The site on the sugar-specific transcriptional regulator TrmB, from Methanosarcinaceae, poses a problem of charge. Its helices and short stretch of strand are crowded with glutamates and arginines, with a few hydrophobic residues among them, and a nanobody covering this surface must make up for the water it displaces. All structures and binding effects here are computed and would still need testing by experiment.

Target sequence: MQKENAEILDEQSKQIIELLQNLGVSRTEAISIACLSCGKEITSHDIEQASGMRQPEVSIAMRPLRERGWIEERNEKKNSDKGRPVKYYKLIVPLRDIIETFEEEIRQRNKEMEETLRHLKDLKKL

Starting nanobody: EVQLLESGGGLVQPGGSLRLSCAASGFPIIFYAMSWVRQAPGKGPEWVSGILGVRGNTYYADSVKGRFTISRDNSKNTLYLQMNSLRAEDTAVYYCARSSGSLDGRGLDIVYRGQGTLVTVSS

Computed backbone of the complex, before any changes:
């Protein structure tokens, strides 16, 4: 019975991943956002199990999310002295705020590209 | 590179007001969680206020609600903290921070911060 991992990445989550990738979000970041969109605190192991990503990929994908202020991380002390702390992740903003950020980034990038084109057209030595 | 430069601190009497500024460079502040964090002498850092999201939702520690107002000017890439009705316990070094973690101040991680600006509230 293998249903716990599938419940993190249900059909809506798969659709979220595809749409984020269409916006240019990397696959690993899109998967991480989708896994976390359940609203619950989950471990890096839960993400590995649900997505097939390895621990280094999870860690790399979380860095930009952390820098944005979108996630909370915590280390739970090991239940034994032998293990590394278990790392937990949780979204601390709703998904709509993440989507709004991507929307504004796209808008600003388009404005910058249009301005660059205007500057090129204005160069007199061309 | 990310740089944050706080200014506007100083000596003020109880009940007075100050406005802190934080000039950010190297990243657009609109896309990141921005916070003010303070550290009083001999104490650990205390999250004061935060602003997040394109809409600029604002959040405050209970100790400053109603007295402090966080704001930003995205065109100047500058974060502000308006501090009114200042009290002696507000005496601290105030840091502008790009932060992650809980918006209620618990588990706050500071990704970047400036050098700080000292606010002294004394008669």
């Amino acid at each position: 019975m293998q249903k716990e991992n599938a419940e993190i990445l249900d059909e809506q989550s798969k659709q979220i991943i595809e749409l984020l990738q269409n916006l240019g979000v990397s696959r690993t970041e899109a998967i991480s956002i989708a896994c976390l969109s359940c609203g619950k605190e989950i471990t890096s192991h839960d993400i590995e199990q649900a997505s097939g990503m390895r621990q280094p990929e999870v860690s790399i994908a979380m860095r930009p999310l952390r820098e944005r202020g979108w996630i909370e991380e915590r280390n739970e002390k090991k239940n034994s002295d032998k293990g590394r702390p278990v790392k937990y992740y949780k979204l601390i903003v709703p998904l709509r705020d993440i989507i709004e950020t991507f929307e504004e980034e796209i808008r600003q990038r388009n404005k910058e590209m249009e301005e660059t084109l205007r500057h090129l057209k204005d160069l007199k030595k061309l | 590179e990310v740089q944050l430069l706080e200014s506007g601190g100083g000596l003020v009497q109880p009940g007075g007001s100050l406005r802190l500024s934080c000039a950010a460079s190297g990243f657009p502040i609109i896309f990141y969680a921005m916070s003010w964090v303070r550290q009083a002498p001999g104490k650990g850092p205390e999250w004061v206020s935060g602003i997040l999201g394109v809409r600029g939702n604002t959040y405050y520690a209970d100790s400053v609600k109603g007295r402090f107002t966080i704001s930003r000017d995205n065109s100047k890439n500058t974060l502000y903290l308006q501090m009114n009705s200042l009290r002696a316990e507000d005496t601290a070094v105030y840091y502008c921070a790009r932060s992650s973690g809980s918006l209620d101040g618990r588990g706050l991680d500071i990704v970047y911060r400036g050098q700080g600006t000292l606010v002294t509230v004394s008669s």

Numbering runs sequentially along each chain, without an antibody scheme. Each mutant is made from the current lead and compared with it.

## Ala33Gly and Gly107Asn

With Ala33Gly and Gly107Asn, predicted binding is about the same, so the starting design remains the current lead. There, Ala33 in CDR1 makes a backbone-to-backbone hydrogen bond with target Arg68, while Gly107 in CDR3 has no stable partner. The mutant cannot be placed reliably on the target, so contacts cannot explain the result.

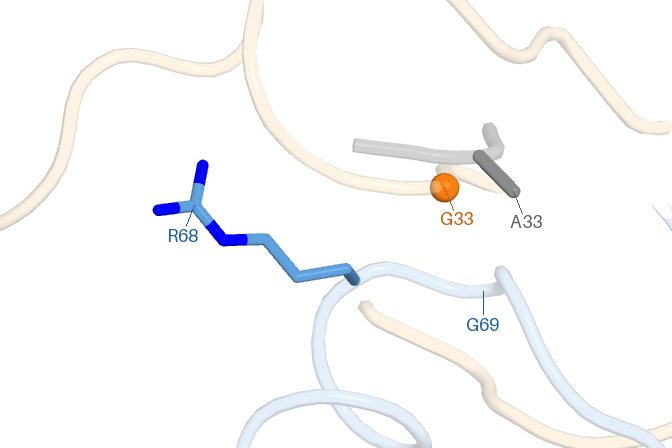
Ala33Gly beside target Arg68 and Gly69, with the old side chain in gray, the new in orange and target residues in blue. The close-ups each come from a single predicted structure, whose polar contacts are dashed; the text counts only contacts that most of the models share.

## Leu52Ala and Ser102His

The mutant carrying Leu52Ala and Ser102His is predicted to bind worse. In the lead, Leu52 in CDR2 rests against target Val93, and Ser102 in CDR3 grazes target Glu72 and Ile92. Alanine may be too short to reach the valine, but the mutant's position on the target is uncertain.

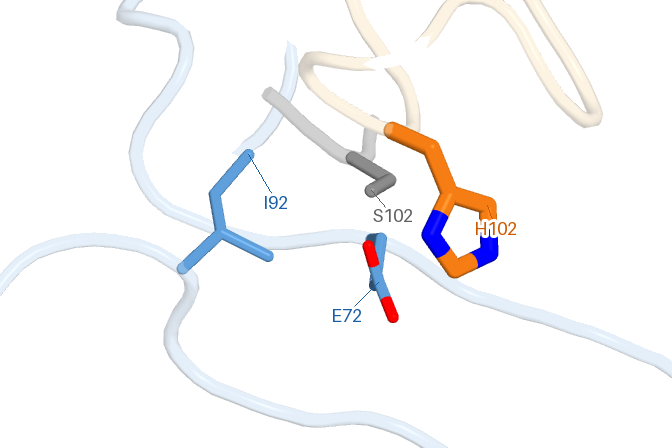
Ser102His with target Glu72 and Ile92.

## Gly107Ser and Val111Leu

Combining Gly107Ser and Val111Leu in CDR3 gives a mutant predicted to bind far better, and it becomes the current lead. Ser107 hydrogen-bonds to target Glu72, offering the carboxylate a donor where glycine has no side chain. Val111 lay against target Glu67 alone, whereas the longer leucine also covers Arg66.

Elsewhere, binder Phe31 gains a backbone hydrogen bond to target Arg68, binder Ala33 meets target Gly69, and binder Arg98 bonds to the backbone of target Glu67. Binder Ser100 stops leaning on target Arg66. The interface appears to settle differently, and neither substitution can take sole credit.

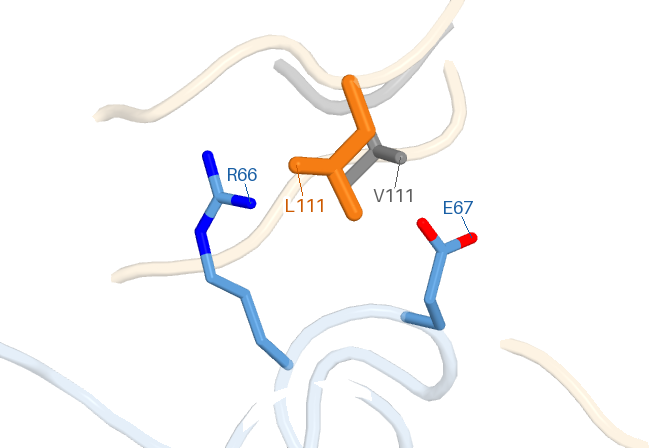
Val111Leu with target Arg66 and Glu67.

## Leu52Asn and Tyr112Gln

Leu52Asn with Tyr112Gln is predicted to bind far worse. The polar Asn52 only brushes target Val93, and Gln112 in CDR3 loses the tyrosine's hydrogen bond to target Glu67. Among other losses, binder Leu103 leaves target Ile92. An amide is probably a poor partner for this hydrophobic loop, although either substitution could be responsible.

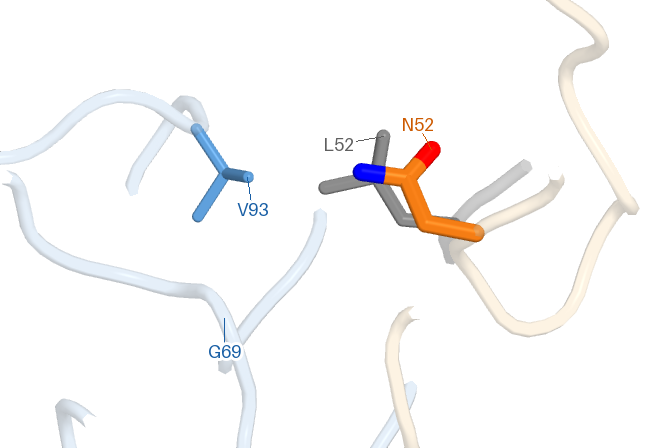
Leu52Asn with target Gly69 and Val93.

## Ser107Lys and Leu111Tyr

After Ser107Lys and Leu111Tyr, the nanobody is predicted to bind much worse. Despite its positive charge, Lys107 forms no salt bridge with target Glu72. It gives up serine's hydrogen bond and merely skims target Glu73, Arg74 and Asn75. Tyr111 stays against target Glu67 and hydrogen-bonds to Arg66, but binder Phe31 loses its bond to target Arg68, and binder Leu52 leaves target Val93. The larger side chains may shift the whole binder.

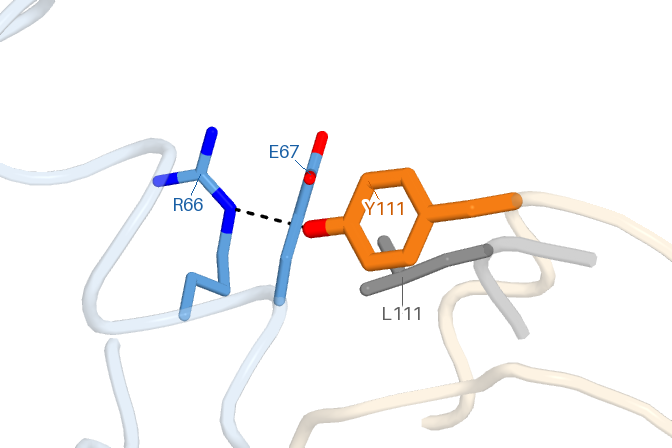
Leu111Tyr with target Arg66 and Glu67.

## Ser100Leu and Ser107Arg

The Ser100Leu and Ser107Arg mutant is predicted to bind far worse. Both CDR3 serines make hydrogen bonds in the lead, Ser100 to the backbone of target Ile71 and Ser107 to target Glu72. Bulky replacements may not fit along this strand, though no dependable model of the complex is available to check that.

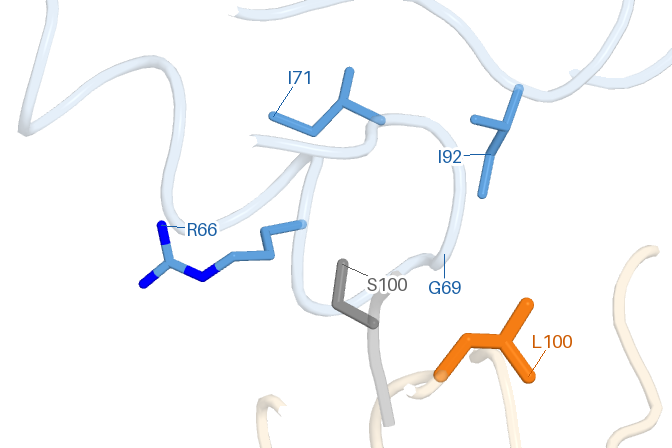
Ser100Leu with target Arg66, Gly69, Ile71 and Ile92.

## Ser99Thr and Asp109Leu

With Ser99Thr and Asp109Leu, both in CDR3, the mutant is predicted to bind better and takes over as the current lead. Thr99, like serine, makes only glancing contact with target Gly69. The visible change is at binder position 109, where a salt bridge to target Arg66 gives way to packing against it. An exposed ion pair competes with water, so covering the arginine with leucine may be worth more, but a contribution from threonine cannot be excluded.

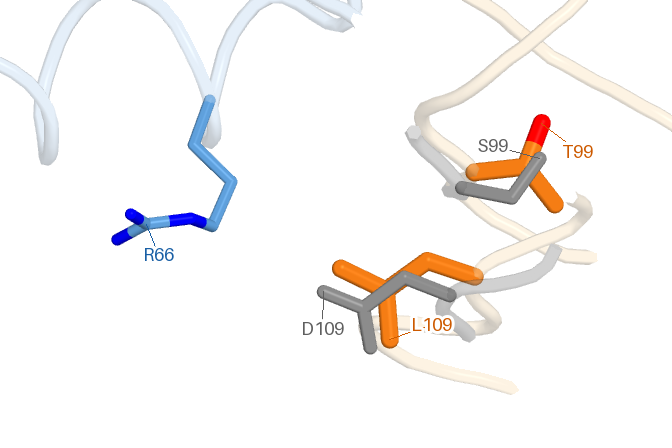
Asp109Leu and Ser99Thr with target Arg66.

## Val54Pro and Ser100Thr

Pairing Val54Pro with Ser100Thr makes predicted binding far worse. Val54 in CDR2 sits on target Thr101 and Glu104, while proline lies along the same helix at Asp97 and Glu100. Binder Thr100 leans on target Arg66 instead of bonding to the Ile71 backbone. Binder Arg98 also loses its salt bridge and hydrogen bond to target Glu67, and binder Ser107 releases target Glu72. Either substitution might distort a loop enough to disturb this network.

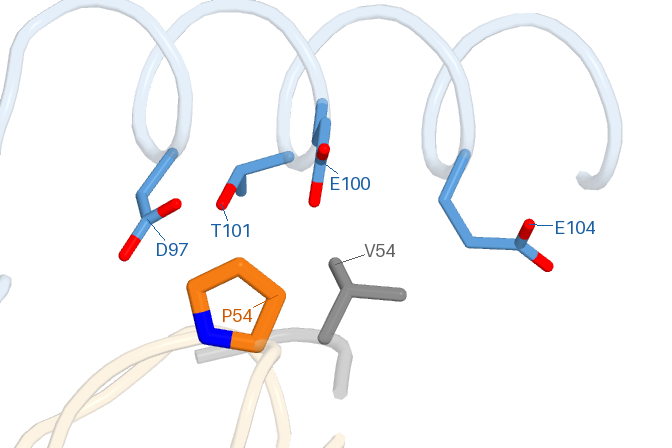
Val54Pro with target Asp97, Glu100, Thr101 and Glu104.

## Leu109Tyr and Leu111Asn

A mutant with Leu109Tyr and Leu111Asn is predicted to bind much worse. Tyr109 no longer holds target Arg66, and Asn111 scarcely reaches target Arg66 and Glu67. Binder Arg98 and Ser100 lose their hydrogen bonds to the target backbone as well. The leucines seem better suited to the hydrocarbon stems of these charged side chains, and may steady the bonds nearby.

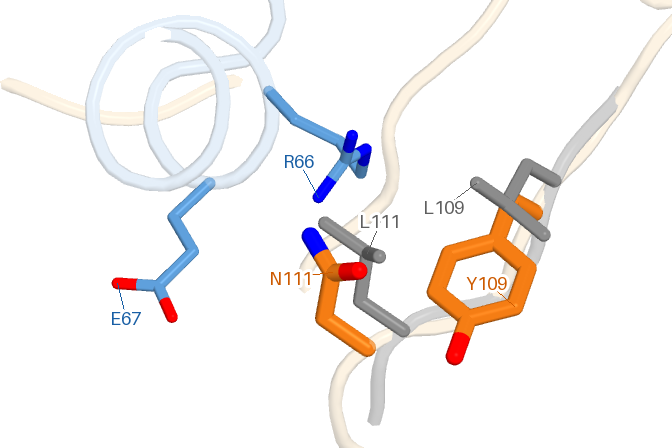
Leu111Asn and Leu109Tyr with target Arg66 and Glu67.

## Leu52Ile and Ser100Thr

Leu52Ile plus Ser100Thr is predicted to bind worse. Ile52 contacts target Ile92 in place of Val93. Binder Thr100 again trades the bond to target Ile71 for contact with Arg66, and binder Arg98 loses its bond to the backbone of target Glu67. The repeated pattern casts suspicion on threonine without isolating it.

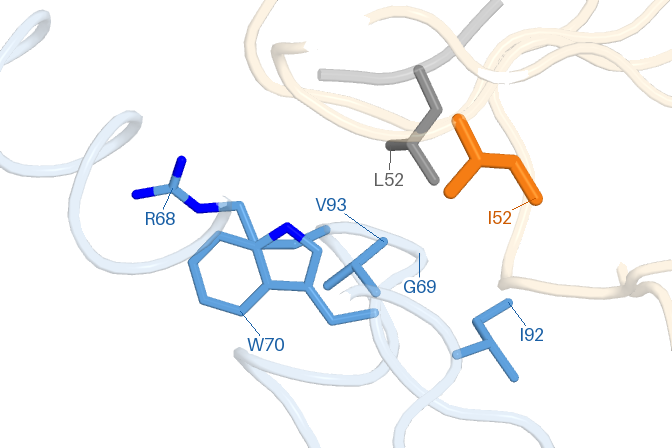
Leu52Ile with target Arg68, Gly69, Trp70, Ile92 and Val93.

## Ser100Thr and Ser102Gly

When Ser100Thr comes with Ser102Gly, the mutant is predicted to bind far worse. Here binder Thr100 keeps the hydrogen bond to target Ile71 and rests on Gly69. Gly102 loses only a faint contact with target Glu72, and binder Asn57 gains a hydrogen bond to target Asp97. These contacts do not explain the drop, though glycine might make CDR3 too flexible.

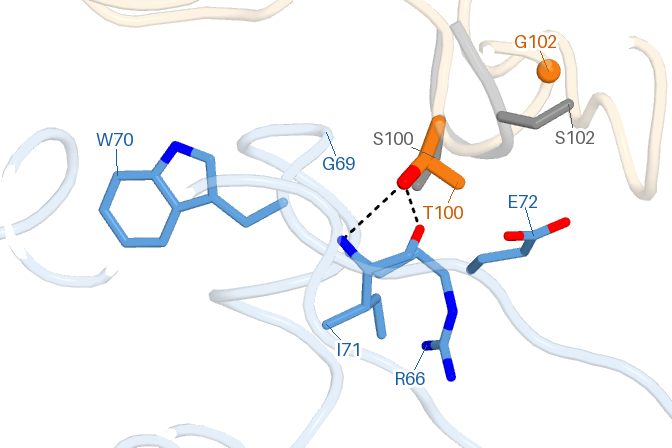
Ser100Thr and Ser102Gly with target Arg66, Gly69, Trp70, Ile71 and Glu72.

## Ile30Leu and Leu103Tyr

Ile30Leu and Leu103Tyr yield a nanobody predicted to bind worse. Either residue at CDR1 position 30 just grazes target Glu104 and Gln108. In CDR3, Tyr103 loses the leucine's hydrophobic contact with target Ile92, which is the likelier cause.

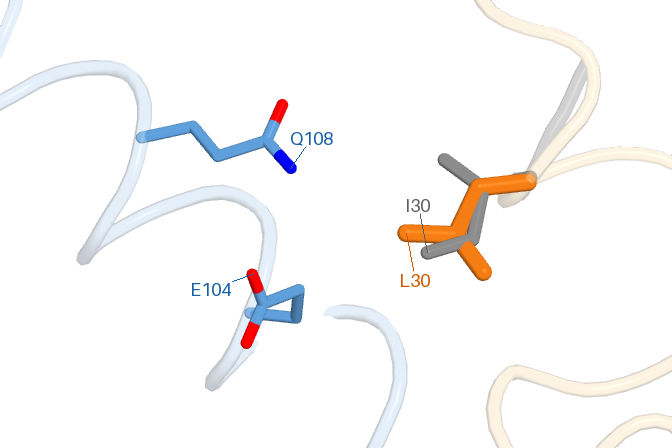
Ile30Leu with target Glu104 and Gln108.

## Tyr32Leu and Leu111Tyr

With Tyr32Leu and Leu111Tyr, predicted binding is far worse. The ring of Tyr32 in CDR1 lies across target Glu67 and Arg68, which leucine hardly reaches. Neighbouring binder Ala33 loses its backbone bond to target Arg68 and its contact with Gly69. Tyr111 still covers target Arg66 and Glu67, so the damage seems centred on CDR1, although both mutants containing Tyr111 fare badly.

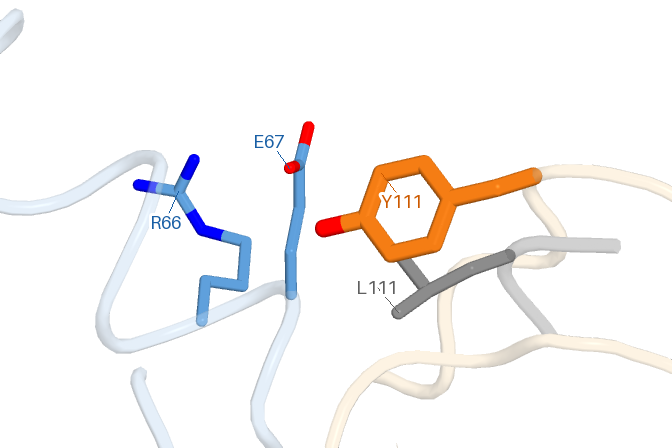
Leu111Tyr with target Arg66 and Glu67.

## Ser100Ala and Ser102Gly

Ser100Ala together with Ser102Gly is predicted to bind much worse. Lacking a hydroxyl, Ala100 loses the bond to the backbone of target Ile71, and binder Tyr112 loses its bond to target Glu67. Gly102 remains at the fringe of target Glu72. The missing hydroxyl is a plausible cost, but so is the glycine, shared with an earlier large decline.

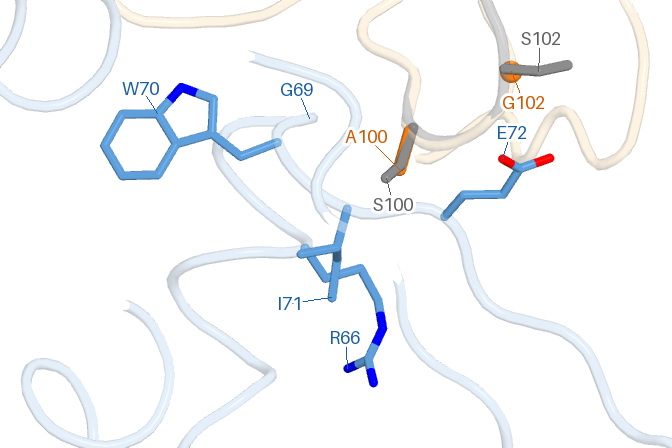
Ser100Ala and Ser102Gly with target Arg66, Gly69, Trp70, Ile71 and Glu72.

## Ala33Leu and Leu52Ile

The mutant with Ala33Leu and Leu52Ile is predicted to bind better and becomes the current lead. Leu33 keeps the backbone bond to target Arg68 and the contact with Gly69, while Ile52 sits on target Val93 as leucine did. The unchanged partners leave the gain unexplained, though the new side chains may fill the space more snugly.

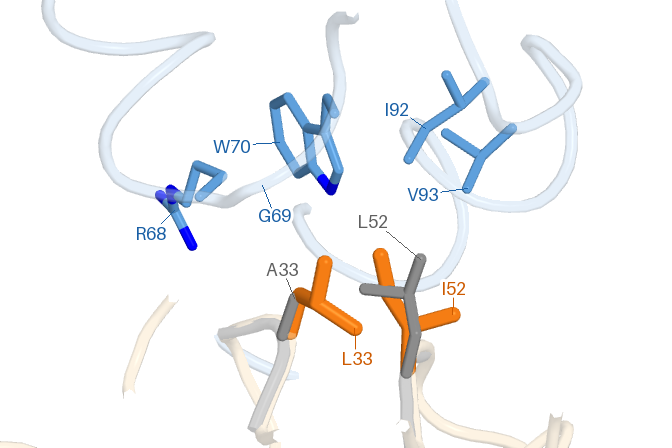
Leu52Ile and Ala33Leu with target Arg68, Gly69, Trp70, Ile92 and Val93.

## What the predictions favor

The best design carries Ala33Leu, Leu52Ile, Ser99Thr, Gly107Ser, Asp109Leu and Val111Leu. It is predicted to bind far better than the start, with a confidently modelled interface.

Its sequence: EVQLLESGGGLVQPGGSLRLSCAASGFPIIFYLMSWVRQAPGKGPEWVSGIIGVRGNTYYADSVKGRFTISRDNSKNTLYLQMNSLRAEDTAVYYCARTSGSLDGRSLLILYRGQGTLVTVSS

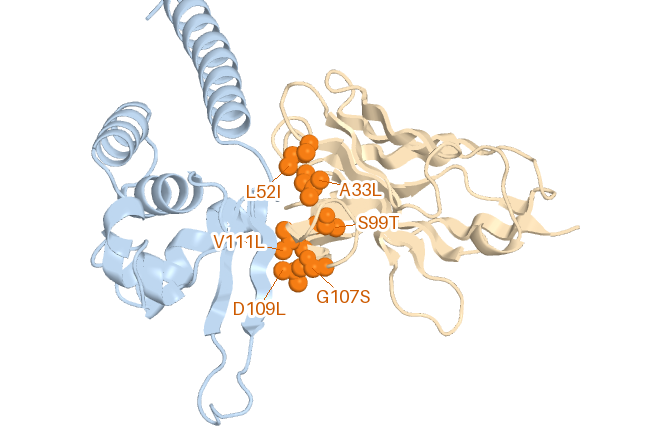
The whole complex, with the target in pale blue, the binder in pale orange and side chains that differ from the start as orange spheres.

The predictions favor a binder that hydrogen-bonds to the target's backbone. The main chains of binder Leu33 and Gly101 pair with target Arg68 and Ile71 respectively. Small hydroxyl side chains suit the strand, with binder Ser100 bonding to the backbone of target Ile71 and binder Ser107 to target Glu72.

Around target Arg66, Glu67 and Arg68, the favored binder packs leucines at 109 and 111 and an aromatic ring at 32, while its Arg98 and Tyr112 supply polar partners for the glutamate. Aliphatic side chains at binder positions 33, 52 and 103 meet target Gly69, Val93 and Ile92. Binder Phe31 and Val54 cover the acidic helix, where binder Arg55 forms a salt bridge with target Glu100 despite lying near target Arg96.

The predictions argue against replacing binder Ser100, putting long basic residues at 107, or making 52 small or polar. They also disfavor leucine at 32, proline at 54, glycine at 102, asparagine at 111, glutamine at 112, and tyrosine at 103, 109 or 111. Every substitution comes as part of a pair, so each single-position preference remains an inference.